Biochemist: The target is a putative transcriptional regulator from Paenibacillus: MYTISEMQSILNINASTLRYYEKEGILPEIERNDGGRRVYREEHLLLMKFLLCLKETGMSIEDLKAYMNLGYHVQTMLEDRRDILIKHKKSVEHQIAQIQSNLERINQKIGFYDDLISKKNLPE

The starting design is an 89-residue minibinder: MEKYVLDIGFEAPFKDEESARKYLRILRSIQKRYKLKIDIEIERRGDEIVVKVKRVEVLDKARAKSPKFLQRITNQIVNLGLIPREEEQ

Structure prediction before any mutation:
Amino acid sequence: MYTISEMQSILNINASTLRYYEKEGILPEIERNDGGRRVYREEHLLLMKFLLCLKETGMSIEDLKAYMNLGYHVQTMLEDRRDILIKHKKSVEHQIAQIQSNLERINQKIGFYDDLISKKNLPE
Amino acid sequence: MEKYVLDIGFEAPFKDEESARKYLRILRSIQKRYKLKIDIEIERRGDEIVVKVKRVEVLDKARAKSPKFLQRITNQIVNLGLIPREEEQ
């Protein structure tokens, strides 16, 4: 349905990313046509859109692999996926706290310079 | 032909009929491509349409004995049923 070139255009990614995800087991093994070229289907496009969304939140390649390659017992699979996302959520929350701390440090430095500037403008 | 049956018991809820039909089309494509028989039921549950994938029968004897294939097929069915329906084609 889609060539690798069409997938690149739709997803705005490099072909090497598609090949890498197949190699690492994040995507399933992709079928090839009679000419030896990869043939991607609509399900692969949907999976990639989802994977790229997760990657944009900072999920590691190892966690993406785990998320996509769980066992075949659905109840365990659902629980394991939730647990991966809960762990990732905690990581993102930690990152938010660090960014907020950094912003506070920057605000303190701005305040320091504001004080210096104000003191220089005061009459002696 | 020896049968191998995966008792999946998976439910995929959809808020609109178009999304549910898209998932059903993908399931039918997977069924033909991998020589599967997918036991599907559709239930309206309030404002939602629930596609129930109860069992998957693997008709290809070699694939039925491949743990990697069974894992891959189950993961595809579940992943595709849980992807947010807000995605644009």

Where do they meet?

Structural biologist: Binder helix 1 faces the target's acidic Glu42 and Glu43. Helix 2 lies against target Leu46, Leu47, Phe50, Met68 and Met77, beside Arg81 and the loop from Asn69 to Tyr72. All structures and outcomes here are computed, with nothing measured in a laboratory.

Biochemist: Call the best design so far the template. In helix 2, p.Val78Glu/p.Leu80Asn replaces a valine touching target Met77 and a leucine touching target Glu43, Leu46 and Leu47. What is the consequence?

Structural biologist: Decline, predicted to be large. The mutant cannot be placed reliably, but polar side chains probably suit this largely hydrophobic surface poorly.

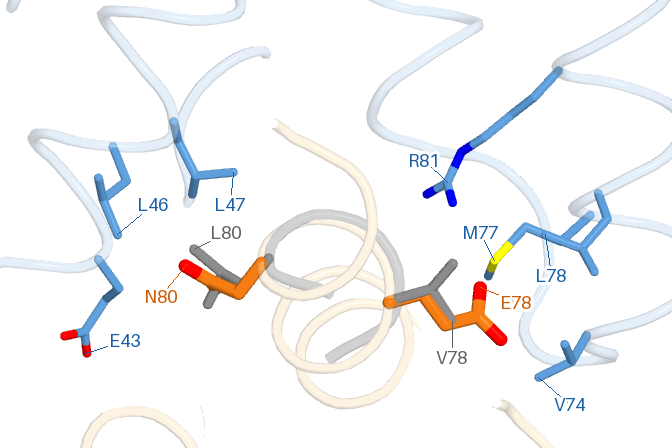
The p.Val78Glu/p.Leu80Asn mutant is overlaid on the template's pose, with old side chains gray, new ones orange, and target residues including Leu46, Leu47 and Met77 blue. The close-ups each come from a single predicted structure, whose polar contacts are dashed; the description keeps to bonds found in a majority of the models.

Biochemist: Binder Gln71 hydrogen-bonds to the target backbone at Asn69 and Leu70, while binder Thr74 touches target Tyr72 and Met77. Is binding lost with p.Gln71Asn/p.Thr74Ile?

Structural biologist: No, it's predicted to be preserved. The asparagine only grazes the loop, and the isoleucine retains target Tyr72, suggesting the glutamine's hydrogen bonds are dispensable.

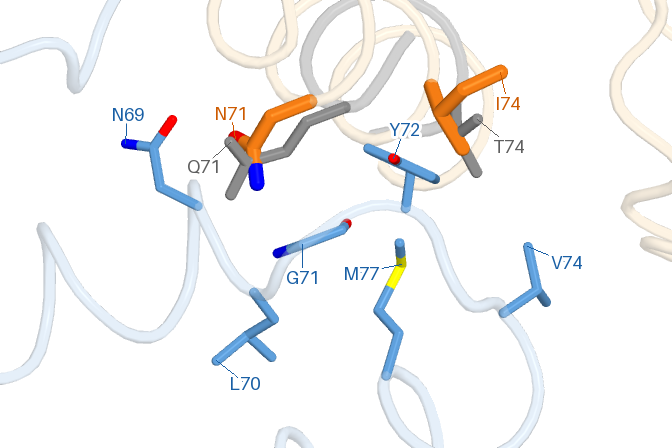
Substitutions p.Gln71Asn/p.Thr74Ile appear with target Asn69, Tyr72 and Met77.

Biochemist: Should p.Arg33Lys/p.Thr74Trp be considered a gain-of-binding mutant? It changes that threonine and a helix 1 arginine that pairs with target Glu43, near target Glu31 and Arg41.

Structural biologist: No, predicted binding falls sharply, leaving no dependable pose. Tryptophan may be too bulky beside the loop, though the lysine could contribute.

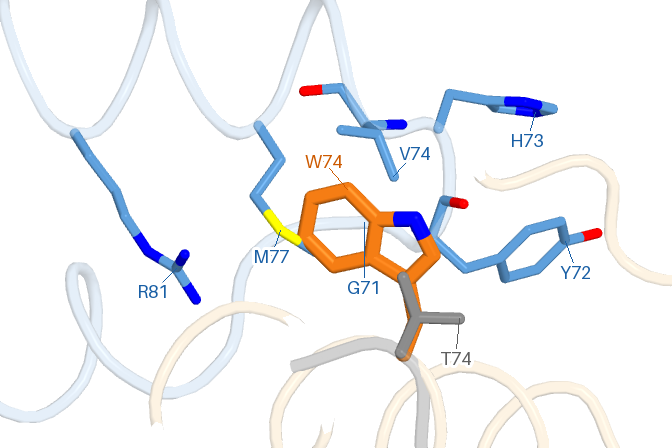
Overlaid on the template's pose, p.Thr74Trp appears with target Tyr72 and Met77.

Biochemist: Binder Asn79 touches target Met68 and hydrogen-bonds to target Arg81. A verdict on the effect of p.Asn79His?

Structural biologist: None, as modelled. Histidine also reaches target Leu47 and Phe50 but loses the hydrogen bond, perhaps an even trade.

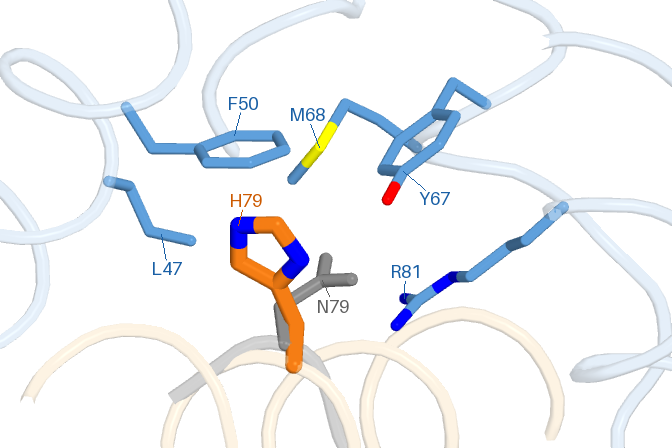
Substitution p.Asn79His is shown with target Leu47, Phe50, Met68 and Arg81.

Biochemist: The binder's terminal Gln89 makes no lasting target contact. Is binding lost with p.Gln89Arg?

Structural biologist: No, it's expected to hold. Arginine finds no stable partner either, which probably explains the indifference.

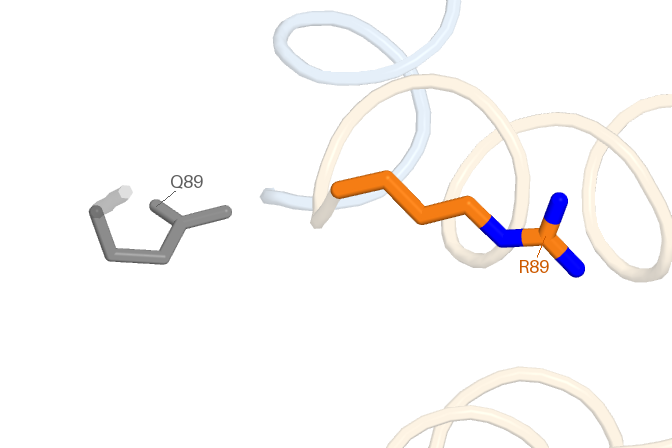
Substitution p.Gln89Arg is shown with the template overlaid on the mutant's pose and no target residue nearby.

Biochemist: Does p.Arg72Tyr/p.Gln89Val count as a gain? It alters that terminus and a helix 2 arginine that brushes target Pro28 and Glu29.

Structural biologist: No, the prediction is neutral. Tyrosine rests on target Pro28, apparently adding little, and valine remains unengaged.

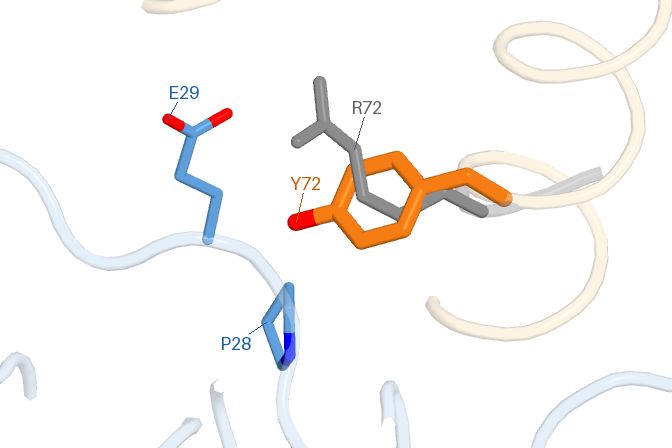
Substitution p.Arg72Tyr appears with target Pro28 and Glu29.

Biochemist: Binder Asn75 touches target Met77 and hydrogen-bonds to the target's Arg81 and Leu70 backbone. How would you sum up p.Arg33His/p.Asn75Leu, which also replaces the arginine paired with target Glu43?

Structural biologist: A predicted decline, with no trustworthy pose. Leucine's side chain cannot make those hydrogen bonds, a plausible cost, but neither substitution is isolated.

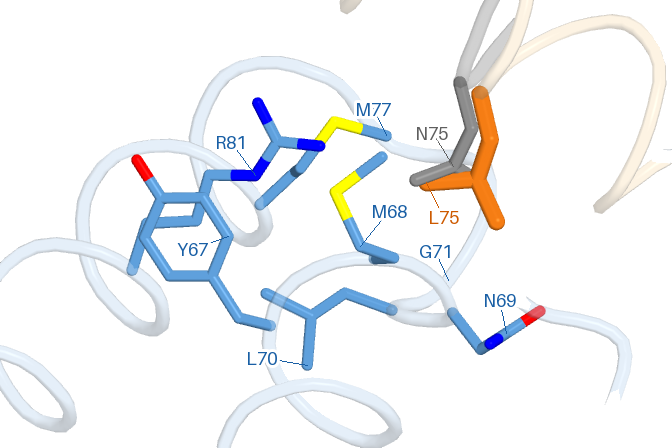
Substitution p.Asn75Leu is drawn with target Leu70, Met77 and Arg81.

Biochemist: Back to the binder asparagine beside target Met68 and Arg81. Is binding lost with p.Asn79Leu?

Structural biologist: No, it's predicted to be gained, and this becomes the template. Leucine nestles against target Leu47, Phe50, Tyr67 and Met68. Filling that hydrophobic pocket probably outweighs the asparagine's hydrogen bond, and target Arg81 picks up a bond to the backbone of binder Asn75.

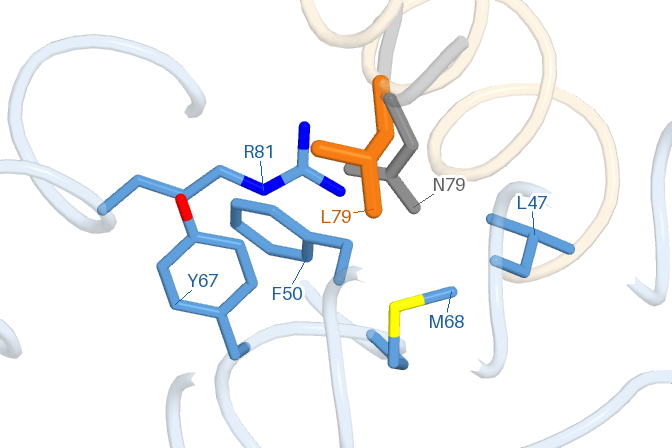
Substitution p.Asn79Leu appears among target Leu47, Phe50, Tyr67 and Met68.

Biochemist: Binder Phe10, in strand 2, touches target Val74, and binder Gln71 bonds to the target's Leu70 backbone. Is p.Phe10Ala/p.Gln71Phe a gain-of-binding mutant?

Structural biologist: No, it loses predicted binding. Alanine still touches target Val74 and phenylalanine lies along the loop, but binder Thr74 and Asn75 lose contacts. The new ring may disturb how helix 2 sits, or removing the old one may matter.

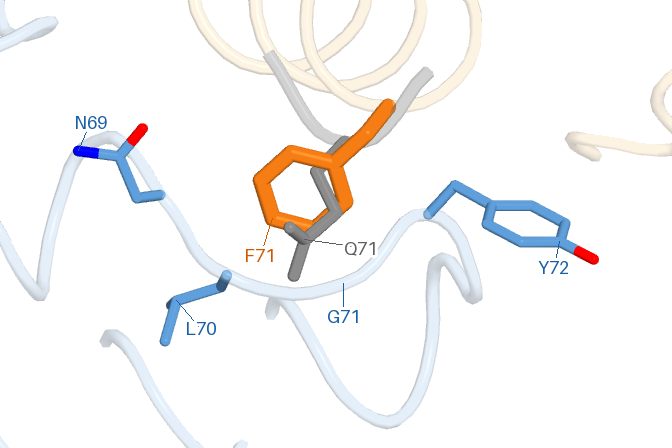
Substitution p.Gln71Phe is shown with target Asn69 through Tyr72.

Biochemist: In helix 2, binder Leu70 touches target Tyr72, while binder Pro84 now has no consistent contact. Your word for p.Leu70Lys/p.Pro84Ile?

Structural biologist: Improvement, by prediction, so both enter the template. Lysine keeps target Tyr72, isoleucine reaches target Leu46, and target Glu42 switches its salt bridge from binder Lys22 to Arg25. Added hydrophobic coverage may help, though the credit cannot be divided.

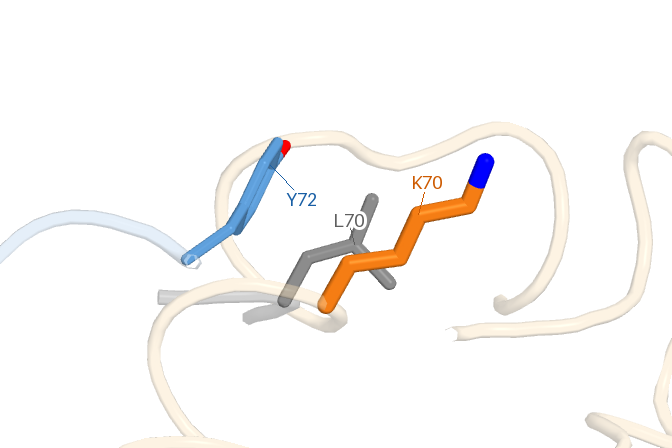
Substitution p.Leu70Lys appears beside target Tyr72.

Biochemist: Is binding lost with p.Lys70Leu/p.Leu79Asn, reverting the lysine on target Tyr72 and the leucine in the pocket?

Structural biologist: Yes, computed binding declines steeply. Binder Leu70 makes no stable contact, and binder Asn79 keeps only target Met68 and Arg81. Emptying the pocket probably contributes, given the earlier single substitution there.

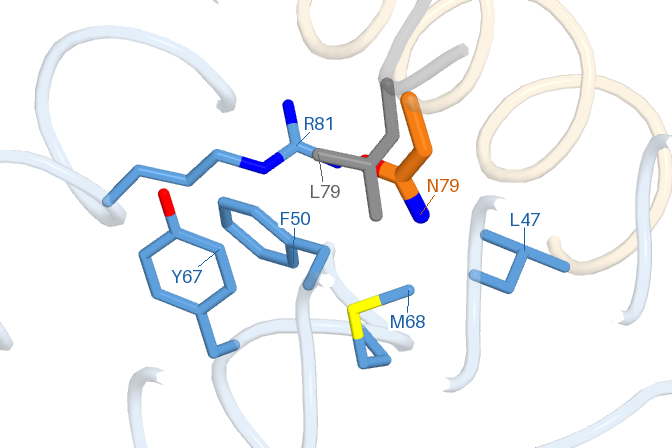
Substitution p.Leu79Asn is drawn with target Phe50, Met68 and Arg81.

Biochemist: Should p.Tyr34Trp/p.Leu79Tyr be considered a gain? It replaces the pocket leucine and a helix 1 tyrosine that skims target Pro28.

Structural biologist: No, a large loss is predicted. Tryptophan has no regular partner, and the new tyrosine stays at the pocket but misses target Phe50. Its large, polar-tipped ring may fit badly, although the tryptophan could share responsibility.

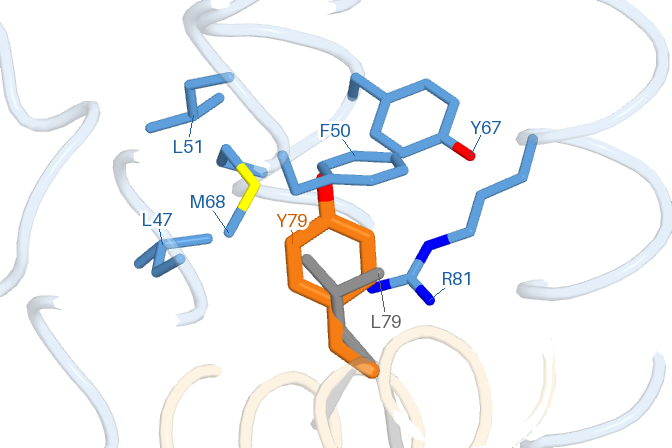
Substitution p.Leu79Tyr appears with target Leu47, Phe50 and Tyr67.

Biochemist: Binder Phe14, in strand 2, has no persistent target contact, while binder Gln71 bonds to the target loop's backbone. Does p.Phe14Tyr/p.Gln71Lys lose binding?

Structural biologist: No, modelled binding is preserved. Tyrosine stays unengaged, and lysine follows the loop without those hydrogen bonds, again suggesting they add little.

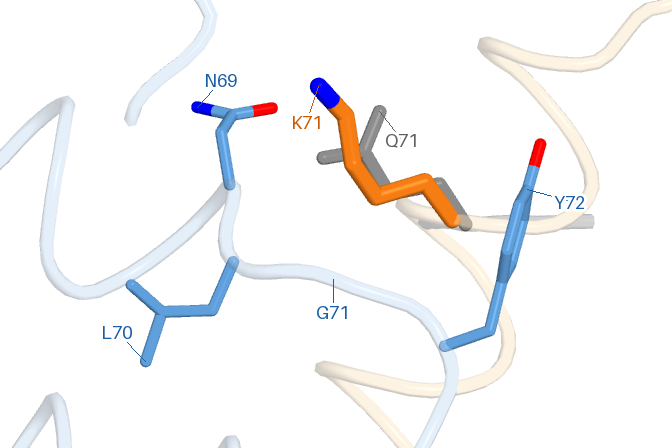
Substitution p.Gln71Lys is shown with target Asn69 through Tyr72.

Biochemist: In helix 1, Ile30 grazes target Glu43. Binder Arg33 now pairs with target Glu31 and hydrogen-bonds to the target's His44 and Glu29 backbone. Is p.Ile30Leu/p.Arg33Gln a gain?

Structural biologist: No, it's predicted to be neutral. Leucine settles against target Glu43, and glutamine hydrogen-bonds to target Arg41. Relieving repulsion between the two arginines may offset the lost salt bridge.

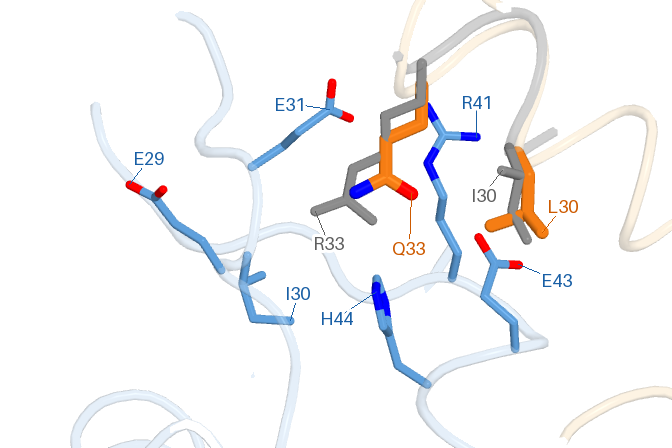
Substitutions p.Ile30Leu/p.Arg33Gln appear with target Glu31, Arg41 and Glu43.

Biochemist: Binder Asn75 bonds to target Leu70 and Arg81, and binder Leu80 covers target Glu43, Leu46 and Leu47. Describe p.Asn75Trp/p.Leu80Asn briefly.

Structural biologist: A large predicted decline. Tryptophan bonds to the target's Met68 backbone instead, while the new asparagine hardly reaches target Glu43 and Leu46. Losing a polar anchor and hydrophobic packing together is the likely cause.

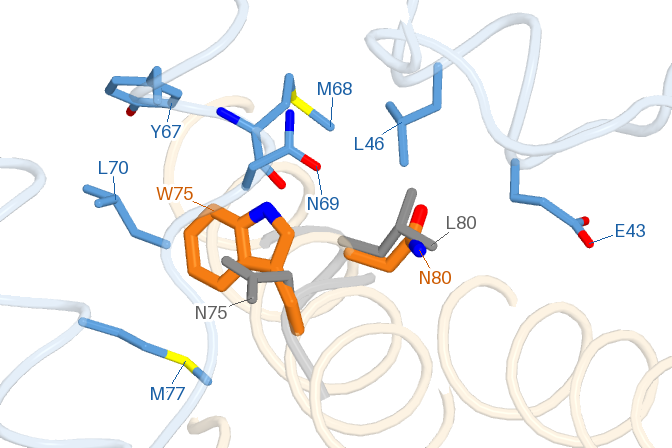
Substitutions p.Asn75Trp/p.Leu80Asn are drawn with target Leu46, Met68 and Met77.

Biochemist: Is binding lost with p.Gln71Lys/p.Arg72Gln? Besides the glutamine on the target loop, it replaces an arginine now bonded to the target's Asn69 and Gly25 backbone.

Structural biologist: No, it's expected to be preserved. Lysine touches target Leu70 and Gly71, while the new glutamine merely brushes target Asn69. The contacts don't explain why losing those bonds costs so little.

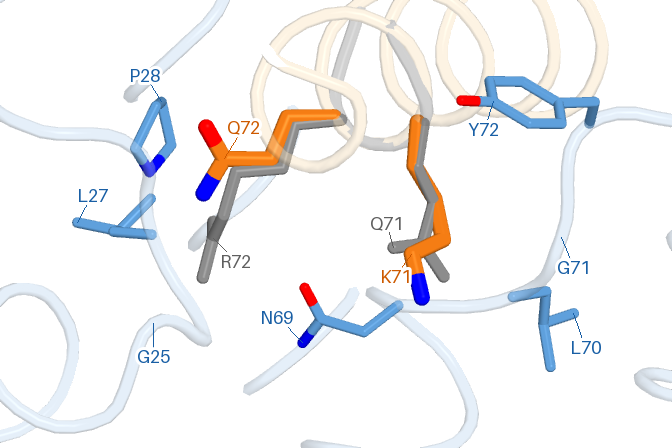
Substitutions p.Gln71Lys/p.Arg72Gln appear with target Gly25, Asn69 and Leu70.

Biochemist: Would you call p.Leu79Phe/p.Leu82Ile a gain? It changes the pocket leucine and another helix 2 leucine, which rests on target Leu78.

Structural biologist: No, it loses binding in the prediction. Phenylalanine keeps the same pocket partners, isoleucine scarcely meets target Leu78, and binder Asn75 loses some packing. Crowding by the ring or looser contact at the isoleucine could be responsible.

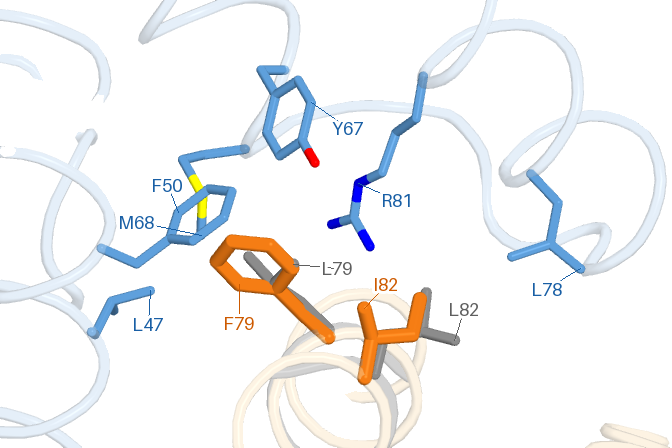
Substitutions p.Leu79Phe/p.Leu82Ile are shown with target Phe50, Met68 and Leu78.

Biochemist: Ile8, in a binder loop, lightly touches target Val74. What effect does p.Ile8Val have?

Structural biologist: None is predicted. Valine makes the same glancing contact, so the trimmed methyl group probably contributes little.

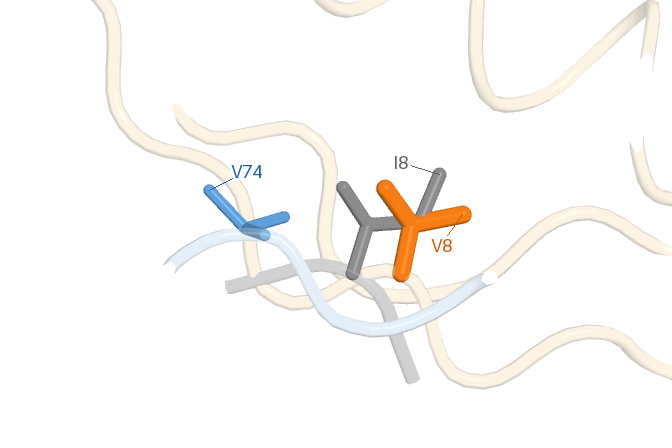
Substitution p.Ile8Val appears beside target Val74.

Biochemist: And your word for p.Gln71Ala/p.Thr74Val, replacing the glutamine bonded to the target loop and the threonine against target Tyr72 and Met77?

Structural biologist: Improvement, as computed, and both are kept. Alanine touches only target Gly71, while valine retains the threonine's partners. Binder Leu6 and Val78 gain contact with target Tyr72 and Val74, respectively. A small residue beside a compact nonpolar one may let the helix settle better, though neither substitution is tested alone.

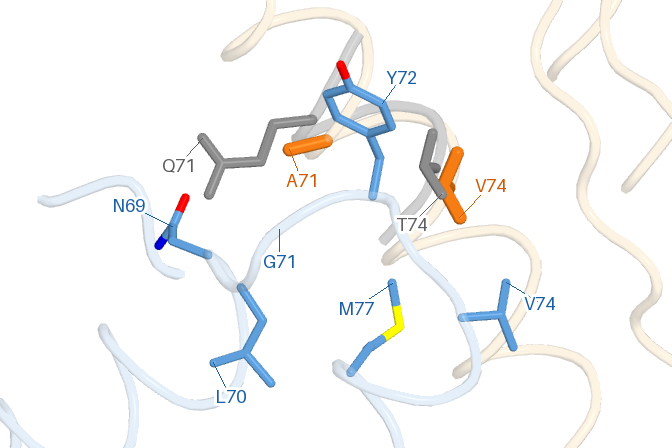
Substitutions p.Gln71Ala/p.Thr74Val are drawn with target Gly71, Tyr72 and Met77.

Biochemist: Which design is best overall?

Structural biologist: The one carrying p.Leu70Lys/p.Gln71Ala/p.Thr74Val/p.Asn79Leu/p.Pro84Ile, which has a confidently modelled interface and far better predicted binding than the start: MEKYVLDIGFEAPFKDEESARKYLRILRSIQKRYKLKIDIEIERRGDEIVVKVKRVEVLDKARAKSPKFKARIVNQIVLLGLIIREEEQ

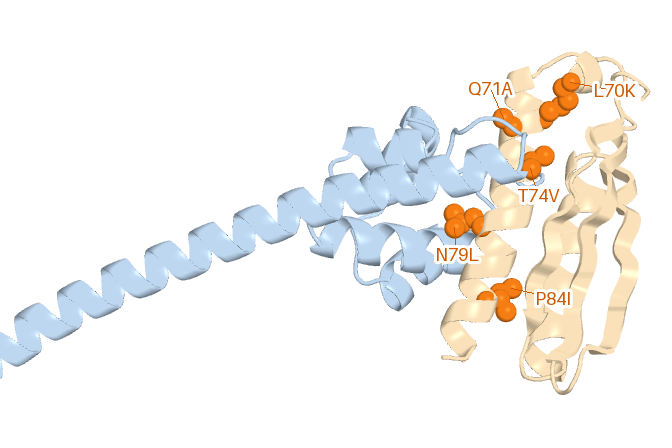
The whole final complex shows the target in pale blue and the binder in pale orange, with side chains that differ from the start as orange spheres.

Biochemist: So what does this target want from a binder?

Structural biologist: The predictions favor an aliphatic face on helix 2. The clearest case is leucine at binder position 79, in the pocket formed by target Leu47, Phe50, Tyr67 and Met68. Binder Leu80, Ile83 and Ile84 extend that face around target Leu46, while binder Val74 and Val78 cover target Met77. Within it, binder Asn75 appears worth keeping for its hydrogen bonds to the target's Arg81 and Leu70 backbone.

At the edges, binder Ala71 is favored together with Val74, and binder Lys70 together with Ile84. Helix 1 offers Arg25 and Ser29 to target Glu42 and Glu43. Binder positions 8, 14, 72 and 89 tolerate the substitutions tried.

The predictions disfavor polar residues at binder positions 78 and 80, phenylalanine or tyrosine at 79, bulky aromatics at 71 and 74, and leucine or tryptophan at 75. Each of those warnings comes from paired substitutions, so it is less certain than the preference for leucine over asparagine in the pocket.